Side-chain swaps in a nanobody against a DUF5678 protein

A surface that mixes charged and greasy side chains poses a chemical problem: a binder must cover the hydrophobic ones without stranding the polar ones. This site, formed by helices, strands and loops of a bacterial DUF5678 domain-containing protein, is such a surface. All structures here are models, and every outcome is a prediction from a computed interface score, not a measurement.

Target (possibly one domain of the protein): MTTRIVVDLPDNIYRRIETLARQSQRDVNDVVAEVVARSVRPFPVNTNRETMAREAAAFQRLHPSLVKEFAGRYVAILDGNLVDHDHDPVALLRRVRGNYPGRTVLRRKVEQVPEVILHFPSPRLSSRQ

Starting nanobody: QVQLVESGGGLVQAGGSLRLSCAASGFTISSSPVHWYRQAPGKEREWVAAIGPSGRNTHYADSVKGRFTISRDNAKNTVYLQMNSLKPEDTAVYYCNVLRQSTRDEVRSYWGQGTQVTVSA

Computed backbone of the complex, before any changes:
Amino acid sequence: MTTRIVVDLPDNIYRRIETLARQSQRDVNDVVAEVVARSVRPFPVNTNRETMAREAAAFQRLHPSLVKEFAGRYVAILDGNLVDHDHDPVALLRRVRGNYPGRTVLRRKVEQVPEVILHFPSPRLSSRQ
Amino acid sequence: QVQLVESGGGLVQAGGSLRLSCAASGFTISSSPVHWYRQAPGKEREWVAAIGPSGRNTHYADSVKGRFTISRDNAKNTVYLQMNSLKPEDTAVYYCNVLRQSTRDEVRSYWGQGTQVTVSA
Repeated sequence: MTTRIVVDLPDNIYRRIETLARQSQRDVNDVVAEVVARSVRPFPVNTNRETMAREAAAFQRLHPSLVKEFAGRYVAILDGNLVDHDHDPVALLRRVRGNYPGRTVLRRKVEQVPEVILHFPSPRLSSRQ
Repeated sequence: QVQLVESGGGLVQAGGSLRLSCAASGFTISSSPVHWYRQAPGKEREWVAAIGPSGRNTHYADSVKGRFTISRDNAKNTVYLQMNSLKPEDTAVYYCNVLRQSTRDEVRSYWGQGTQVTVSA
């Protein structure tokens, strides 16, 4: 069962969709539907990454406060809030899995400095050089 | 002055029941996650139960699941731990821990002094 809608797209966005459609030999409408489905979806892959980024930002904001009481401990952040802590990361993991099943919860050790954001290697490997 | 006061502990025979209270003063407990912990002599502090800010999300350690119930009454600024079918291995000092986040950027942890629960065989 499908529902039809009509939307206005900025020209630059439409051109990018056309390019994707041409490159994949698909109809523009199919590309739009796929992009929307990936953006509004129940599967957790991109949702978990975006949620984890928000929780990591919350940890960074909370860190000056966290370090005062929780230095050296592990904390659990959910929806921007501290929800649990423990000196034992295994005990914390078990509780978080039981207390928040199916939820994306950030767990981090509280160091004297905020956690360094880790990136995968530079995309210069993805270009043909 | 910010305080948490646990109460309701005591001596009870195995199979009995107790209700613990954790009352907050100097701050509002609403919107805070609250945890109960216990510590038996010579052992590390052990997590027992948790309740989320709304009161709808409750969770329990396996050793107490089905016997203990955590609840909150935000109007009374208090969290409760109803303990049924008590066993000698439940003997411990019980502590509540409140995670107060007063702003998006500020959080503190509060602990009470604890209340002794002793379960005789």

Numbering is sequential along each chain rather than by an antibody scheme. Swaps are always in the nanobody, and each variant is built on and compared with the running best, initially the starting design.

1. N97→G/R108→I/S109→Y alters CDR3, where N97 hydrogen-bonds to target H85, R108 forms a salt bridge with target E69, and S109 touches target F70 while its backbone bonds to E69. Predicted binding is greatly reduced. The model cannot place the variant reliably; losing polar partners for the target's H85 and E69 may contribute.

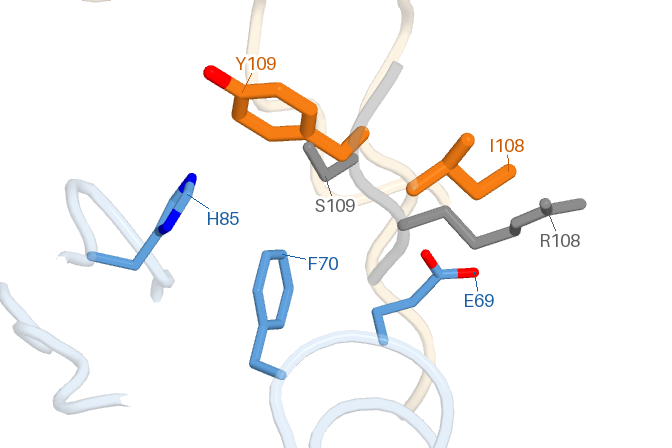
S109→Y and R108→I near target E69, F70 and H85, with old side chains gray, new ones orange and target residues blue. In every panel, a dashed line is a polar contact in that particular model; a bond that most other predictions lack is treated as absent in the text.

2. L99→P/R104→G replaces a CDR3 leucine lying against target L82, V83, D84 and H85, and an arginine resting on the like-charged target R61. The result is a large predicted loss. No dependable pose emerges, and any relief of charge repulsion apparently fails to compensate for the changes.

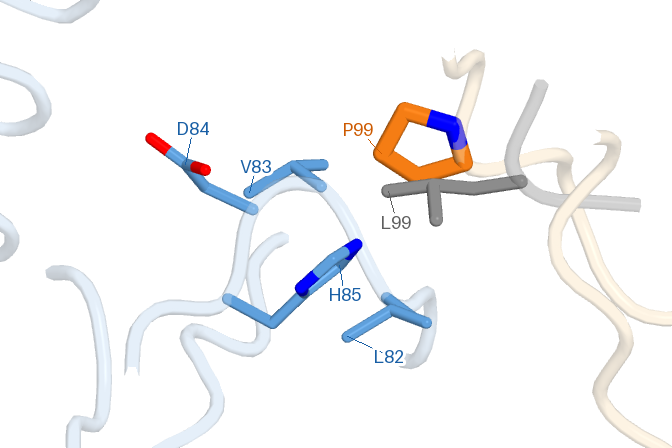
L99→P beside target L82, V83, D84 and H85.

3. A50→I/L99→K/R108→Q changes a CDR2 alanine that grazes target N99, along with the leucine on the target's L82–H85 strand and the arginine paired with target E69. This variant is inferior by the score. Its placement is uncertain, but lysine may be costly to bury, and glutamine cannot form a salt bridge.

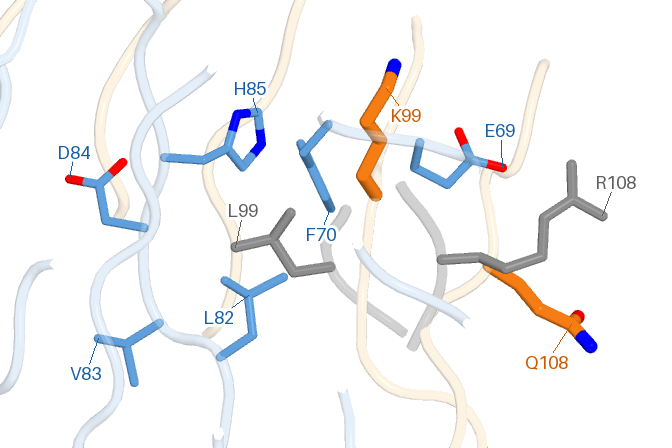
L99→K and R108→Q with target E69, F70 and L82–H85.

4. In V34→T/Q101→L/E106→D, V34 of CDR1 has no consistent target contact and E106 of CDR3 only brushes target L62 and S65. Q101 hydrogen-bonds to target N81 and the backbone of G80 and L82. A weaker binder is expected. Without a settled pose, the natural suspect is leucine, whose side chain cannot make those bonds.

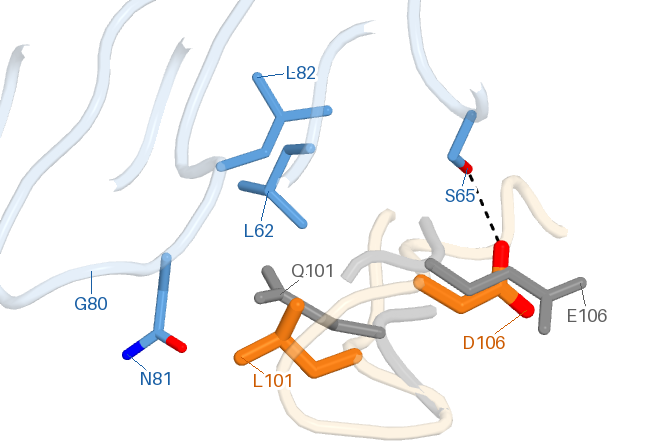
Q101→L and E106→D near target L62, S65, G80, N81 and L82.

5. L99→R/D105→S/R108→K changes the strand-facing leucine and the CDR3 residues that form salt bridges with target R61 and E69, respectively. The combination is predicted to be very harmful. Its contacts are unresolved, though added positive charge and a lost partner for target R61 are plausible costs.

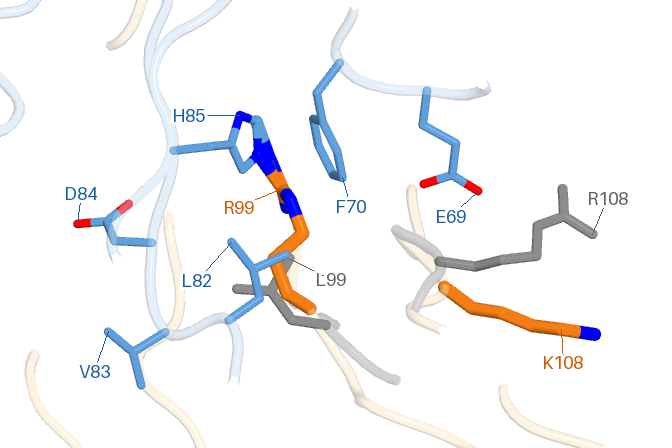
L99→R and R108→K with target E69, F70 and L82–H85.

6. H35→D/S109→I replaces a CDR1 histidine that bonds to the backbone of target V83 and touches D84, plus the serine beside target E69 and F70. By the score, it is far inferior. No convincing complex forms in the model; aspartate might repel target D84, and isoleucine might crowd its neighbours.

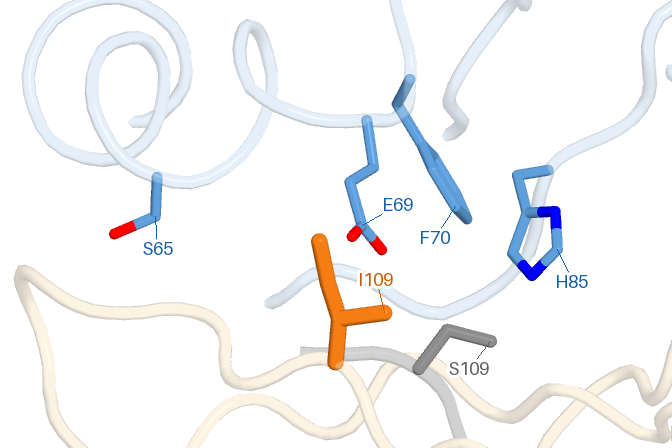
S109→I near target S65, E69, F70 and H85.

7. L99→P/R104→L/D105→Y changes the leucine on the target strand and both charged residues facing target R61. Predicted binding is reduced. The pose is doubtful, and the broken salt bridge is one possible cause among several.

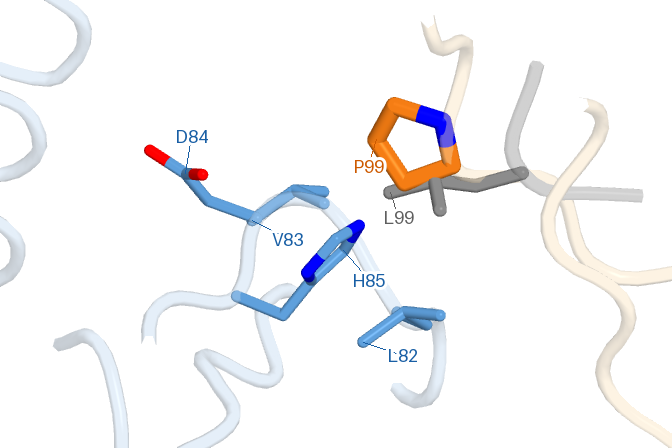
L99→P against the target strand from L82 to H85.

8. S31→N/L99→P/R104→A combines a CDR1 position lacking regular target contact with the residues on target L82–H85 and R61. A predicted loss follows, with no trustworthy pose. As in variants 2 and 7, nanobody positions 99 and 104 change together, so their effects cannot be separated.

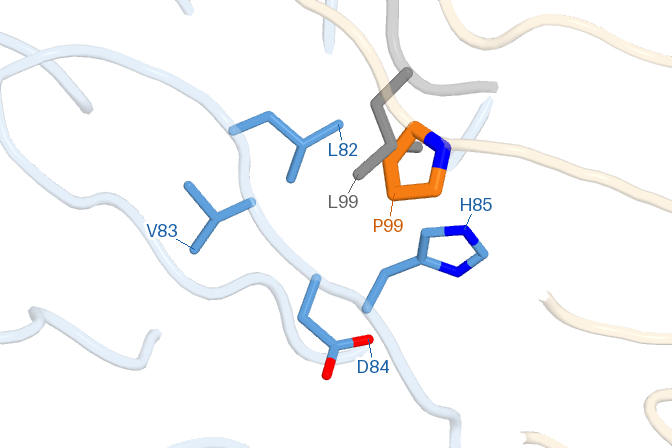
L99→P with target L82, V83, D84 and H85.

9. P33→F/L99→G/R104→I alters the CDR1 proline touching target V83, as well as the contacts with target L82–H85 and R61. The variant is expected to bind more weakly. The model leaves its position unsettled; glycine may leave a gap where leucine covered the strand.

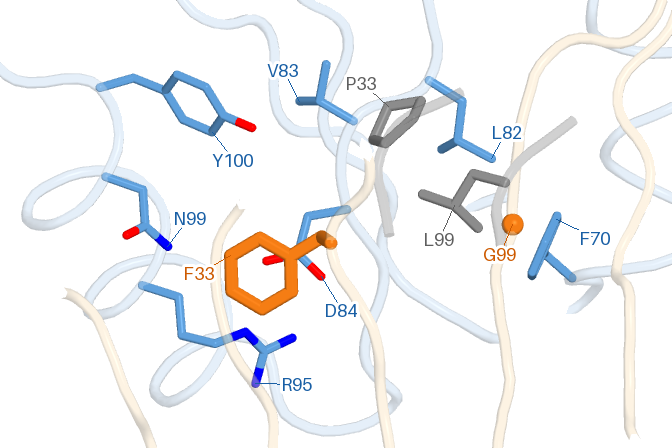
L99→G and P33→F among target F70, L82, V83, D84, R95 and N99.

10. L99→R/D105→R/S109→N changes residues meeting the target's L82–H85 strand, R61 and E69/F70, respectively. These swaps are predicted to be harmful. No reliable geometry is available, but turning the acidic partner of target R61 into another arginine likely trades attraction for repulsion.

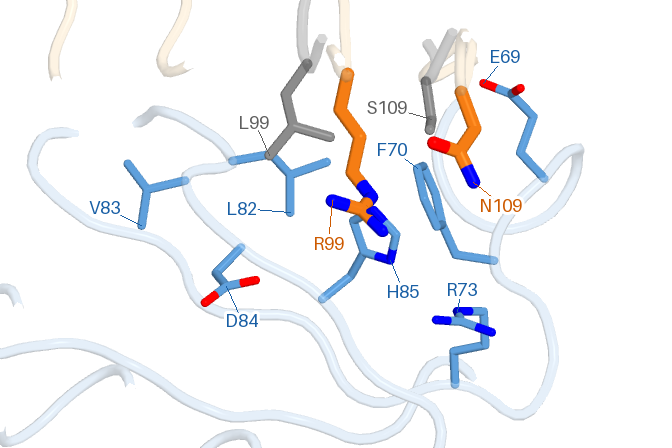
L99→R and S109→N, laid onto the earlier design's pose, near target E69, F70, R73 and L82–H85.

11. P33→I/L99→P/S102→P replaces the proline on target V83, the leucine on target L82–H85, and a CDR3 serine with no lasting target contact. Predicted binding is improved, and this becomes the running best. I33 now touches target D84, P99 retains target L82 and H85, and P102 still makes no steady contact. Nanobody H35 gains a hydrogen bond to target D84 and contact with R95, while nanobody N57 bonds to the backbone of target G98 as nanobody H59 leaves it. A slight reseating or a stiffer CDR3 could explain the gain, though no swap is isolated. Proline at 99 is evidently tolerable in this setting.

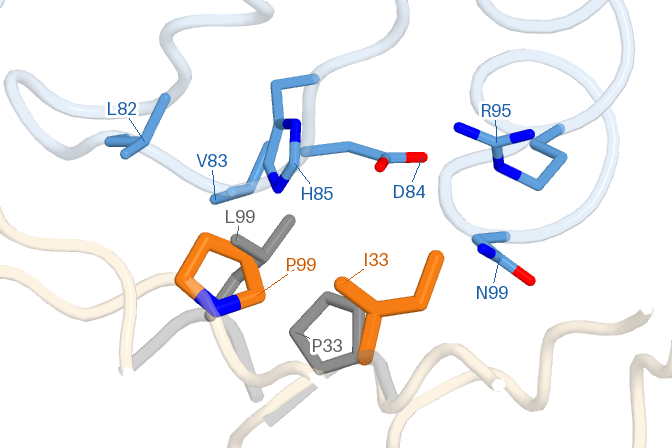
L99→P and P33→I, with the old binder laid onto the new pose, near target L82–H85, R95 and N99.

12. R104→W/S109→R replaces the arginine that rests on target R61, now with a backbone hydrogen bond too, and the serine by target E69 and F70. Predicted binding falls sharply. The pose is unreliable, and either larger side chain may disturb the close approach that backbone bonds need.

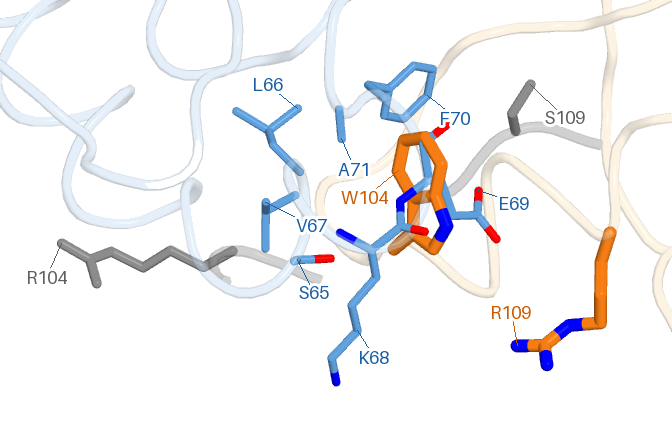
R104→W and S109→R, laid onto the earlier design's pose, beside target residues S65 through A71.

13. R104→Y/V107→H changes that same arginine and a CDR3 valine nestled among target L62, S65, L66, F70 and L82. A much weaker binder is expected. Contacts cannot be assigned, but the larger, more polar histidine seems a poor match for this mostly hydrophobic patch.

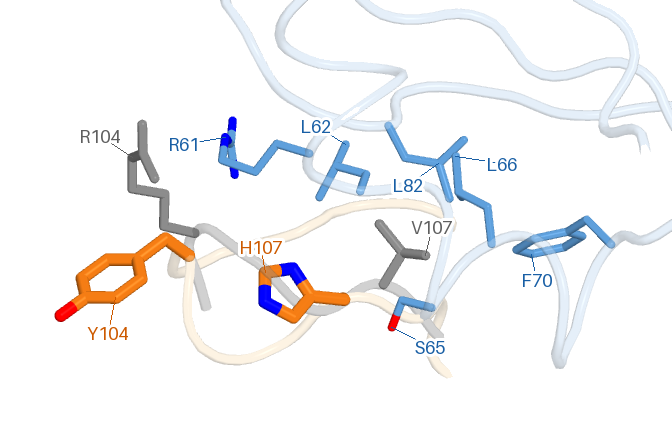
V107→H and R104→Y with target R61, L62, S65, L66, F70 and L82.

14. R104→F/S109→E again alters the contacts with target R61 and with target E69 and F70. The predicted loss is large, with no credible pose. Glutamate could repel target E69, but neutral and positive replacements also appear in losing variants, suggesting that size at nanobody position 109 may matter more than charge.

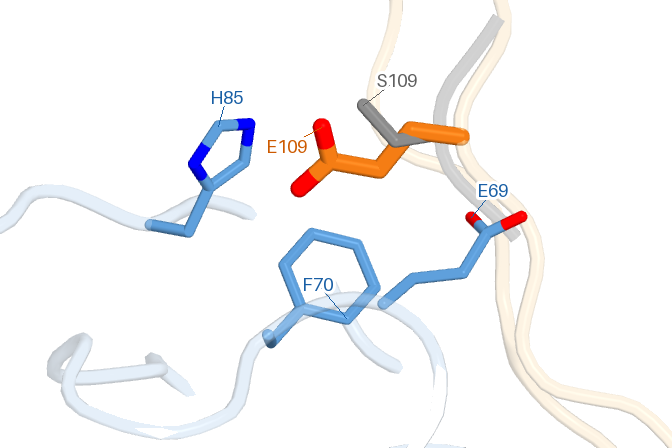
S109→E, laid onto the earlier design's pose, near target E69, F70 and H85.

15. G52→A/P99→L changes a CDR2 glycine that skims target N99 and the proline touching target L82 and H85. The variant is far superior by the score and becomes the running best. Nanobody A52 and H59 now both press against target N99, and the restored leucine reaches target F70, L82, D84 and H85, although nanobody Q101 loses target L62. Fuller packing at both sites probably helps, but the credit cannot be divided.

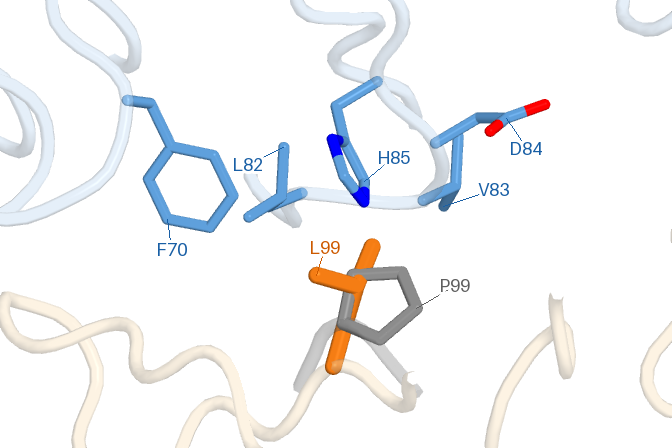
P99→L with target F70, L82, V83, D84 and H85.

16. A52→K/N57→D/Q101→I replaces the alanine on target N99, the CDR2 asparagine bonded to the backbone of target G98, and the glutamine bonded to target G80, N81 and L82. Predicted binding is strongly reduced, and no clear pose results. Lysine may not fit, and neither aspartate nor isoleucine can donate the hydrogen bonds an amide side chain can.

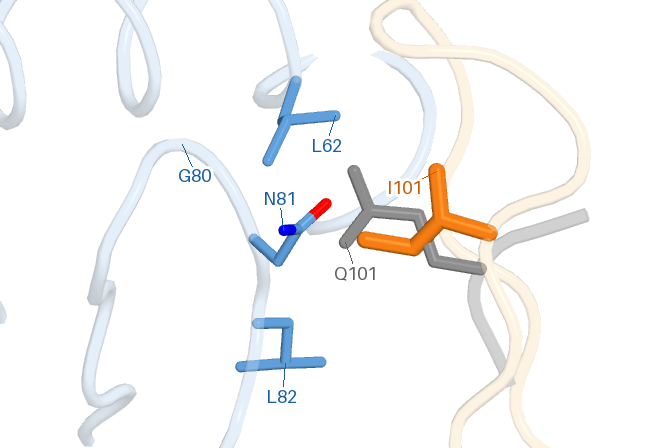
Q101→I near target L62, G80, N81 and L82.

17. I33→Q/N57→F/L99→Y changes the residues touching target D84, bonding to target G98, and spanning target F70 and the strand. Together they are predicted to be very harmful. The model finds no firm placement; the aromatic rings may be too bulky, and phenylalanine offers no side-chain hydrogen bond.

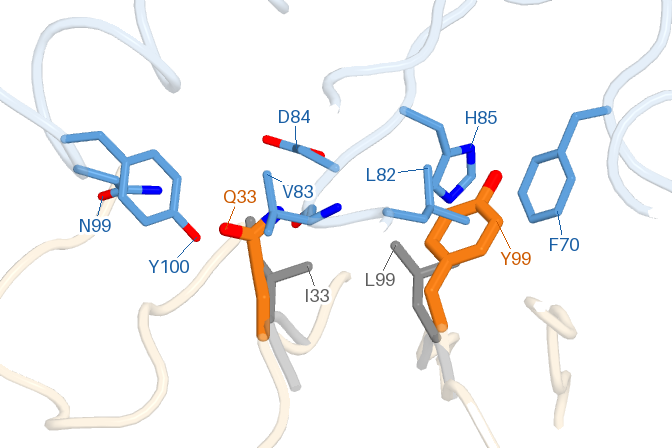
L99→Y and I33→Q, laid onto the earlier design's pose, near target F70, L82–H85, N99 and Y100.

The overall best is variant 15, carrying P33→I/G52→A/S102→P relative to the start, with leucine back at 99. It has a confidently modelled interface and is expected to be a much stronger binder than the starting design.

Final nanobody: QVQLVESGGGLVQAGGSLRLSCAASGFTISSSIVHWYRQAPGKEREWVAAIAPSGRNTHYADSVKGRFTISRDNAKNTVYLQMNSLKPEDTAVYYCNVLRQPTRDEVRSYWGQGTQVTVSA

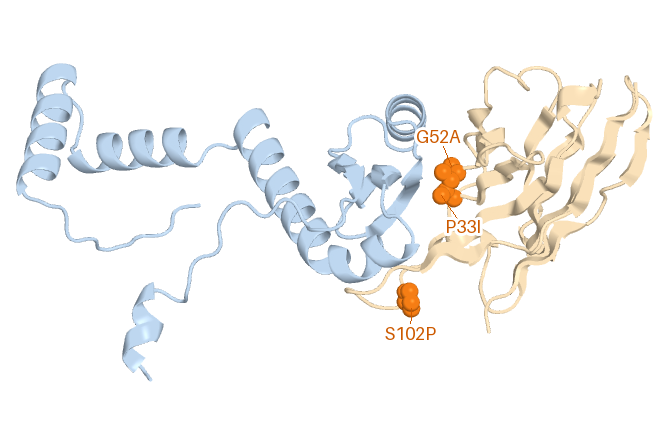
The final complex, with the target pale blue, the nanobody pale orange and side chains that differ from the start as orange spheres.

For this target, the predictions favor modest hydrophobic side chains surrounded by polar partners. Nanobody L99 and V107 cover the patch formed by target L62, L66, F70 and L82, while I33 meets target D84, A52 meets target N99, and framework W47 lies against target R95. Nanobody H35, Y37, N57, H59, N97 and Q101 hydrogen-bond to target D84, R73, G98, N99, H85 and G80–L82, respectively. Nanobody D105 supplies an acid for target R61, and the backbone at nanobody R104, V107 and S109 bonds to target R61, S65 and E69.

The predictions also favor keeping R104 despite its like-charged neighbour, and keeping position 109 small. They argue against charged or aromatic side chains at nanobody position 99, hydrophobic ones at 101, and removing the acid at 105. Because every variant combines swaps, these preferences remain inferences rather than isolated effects.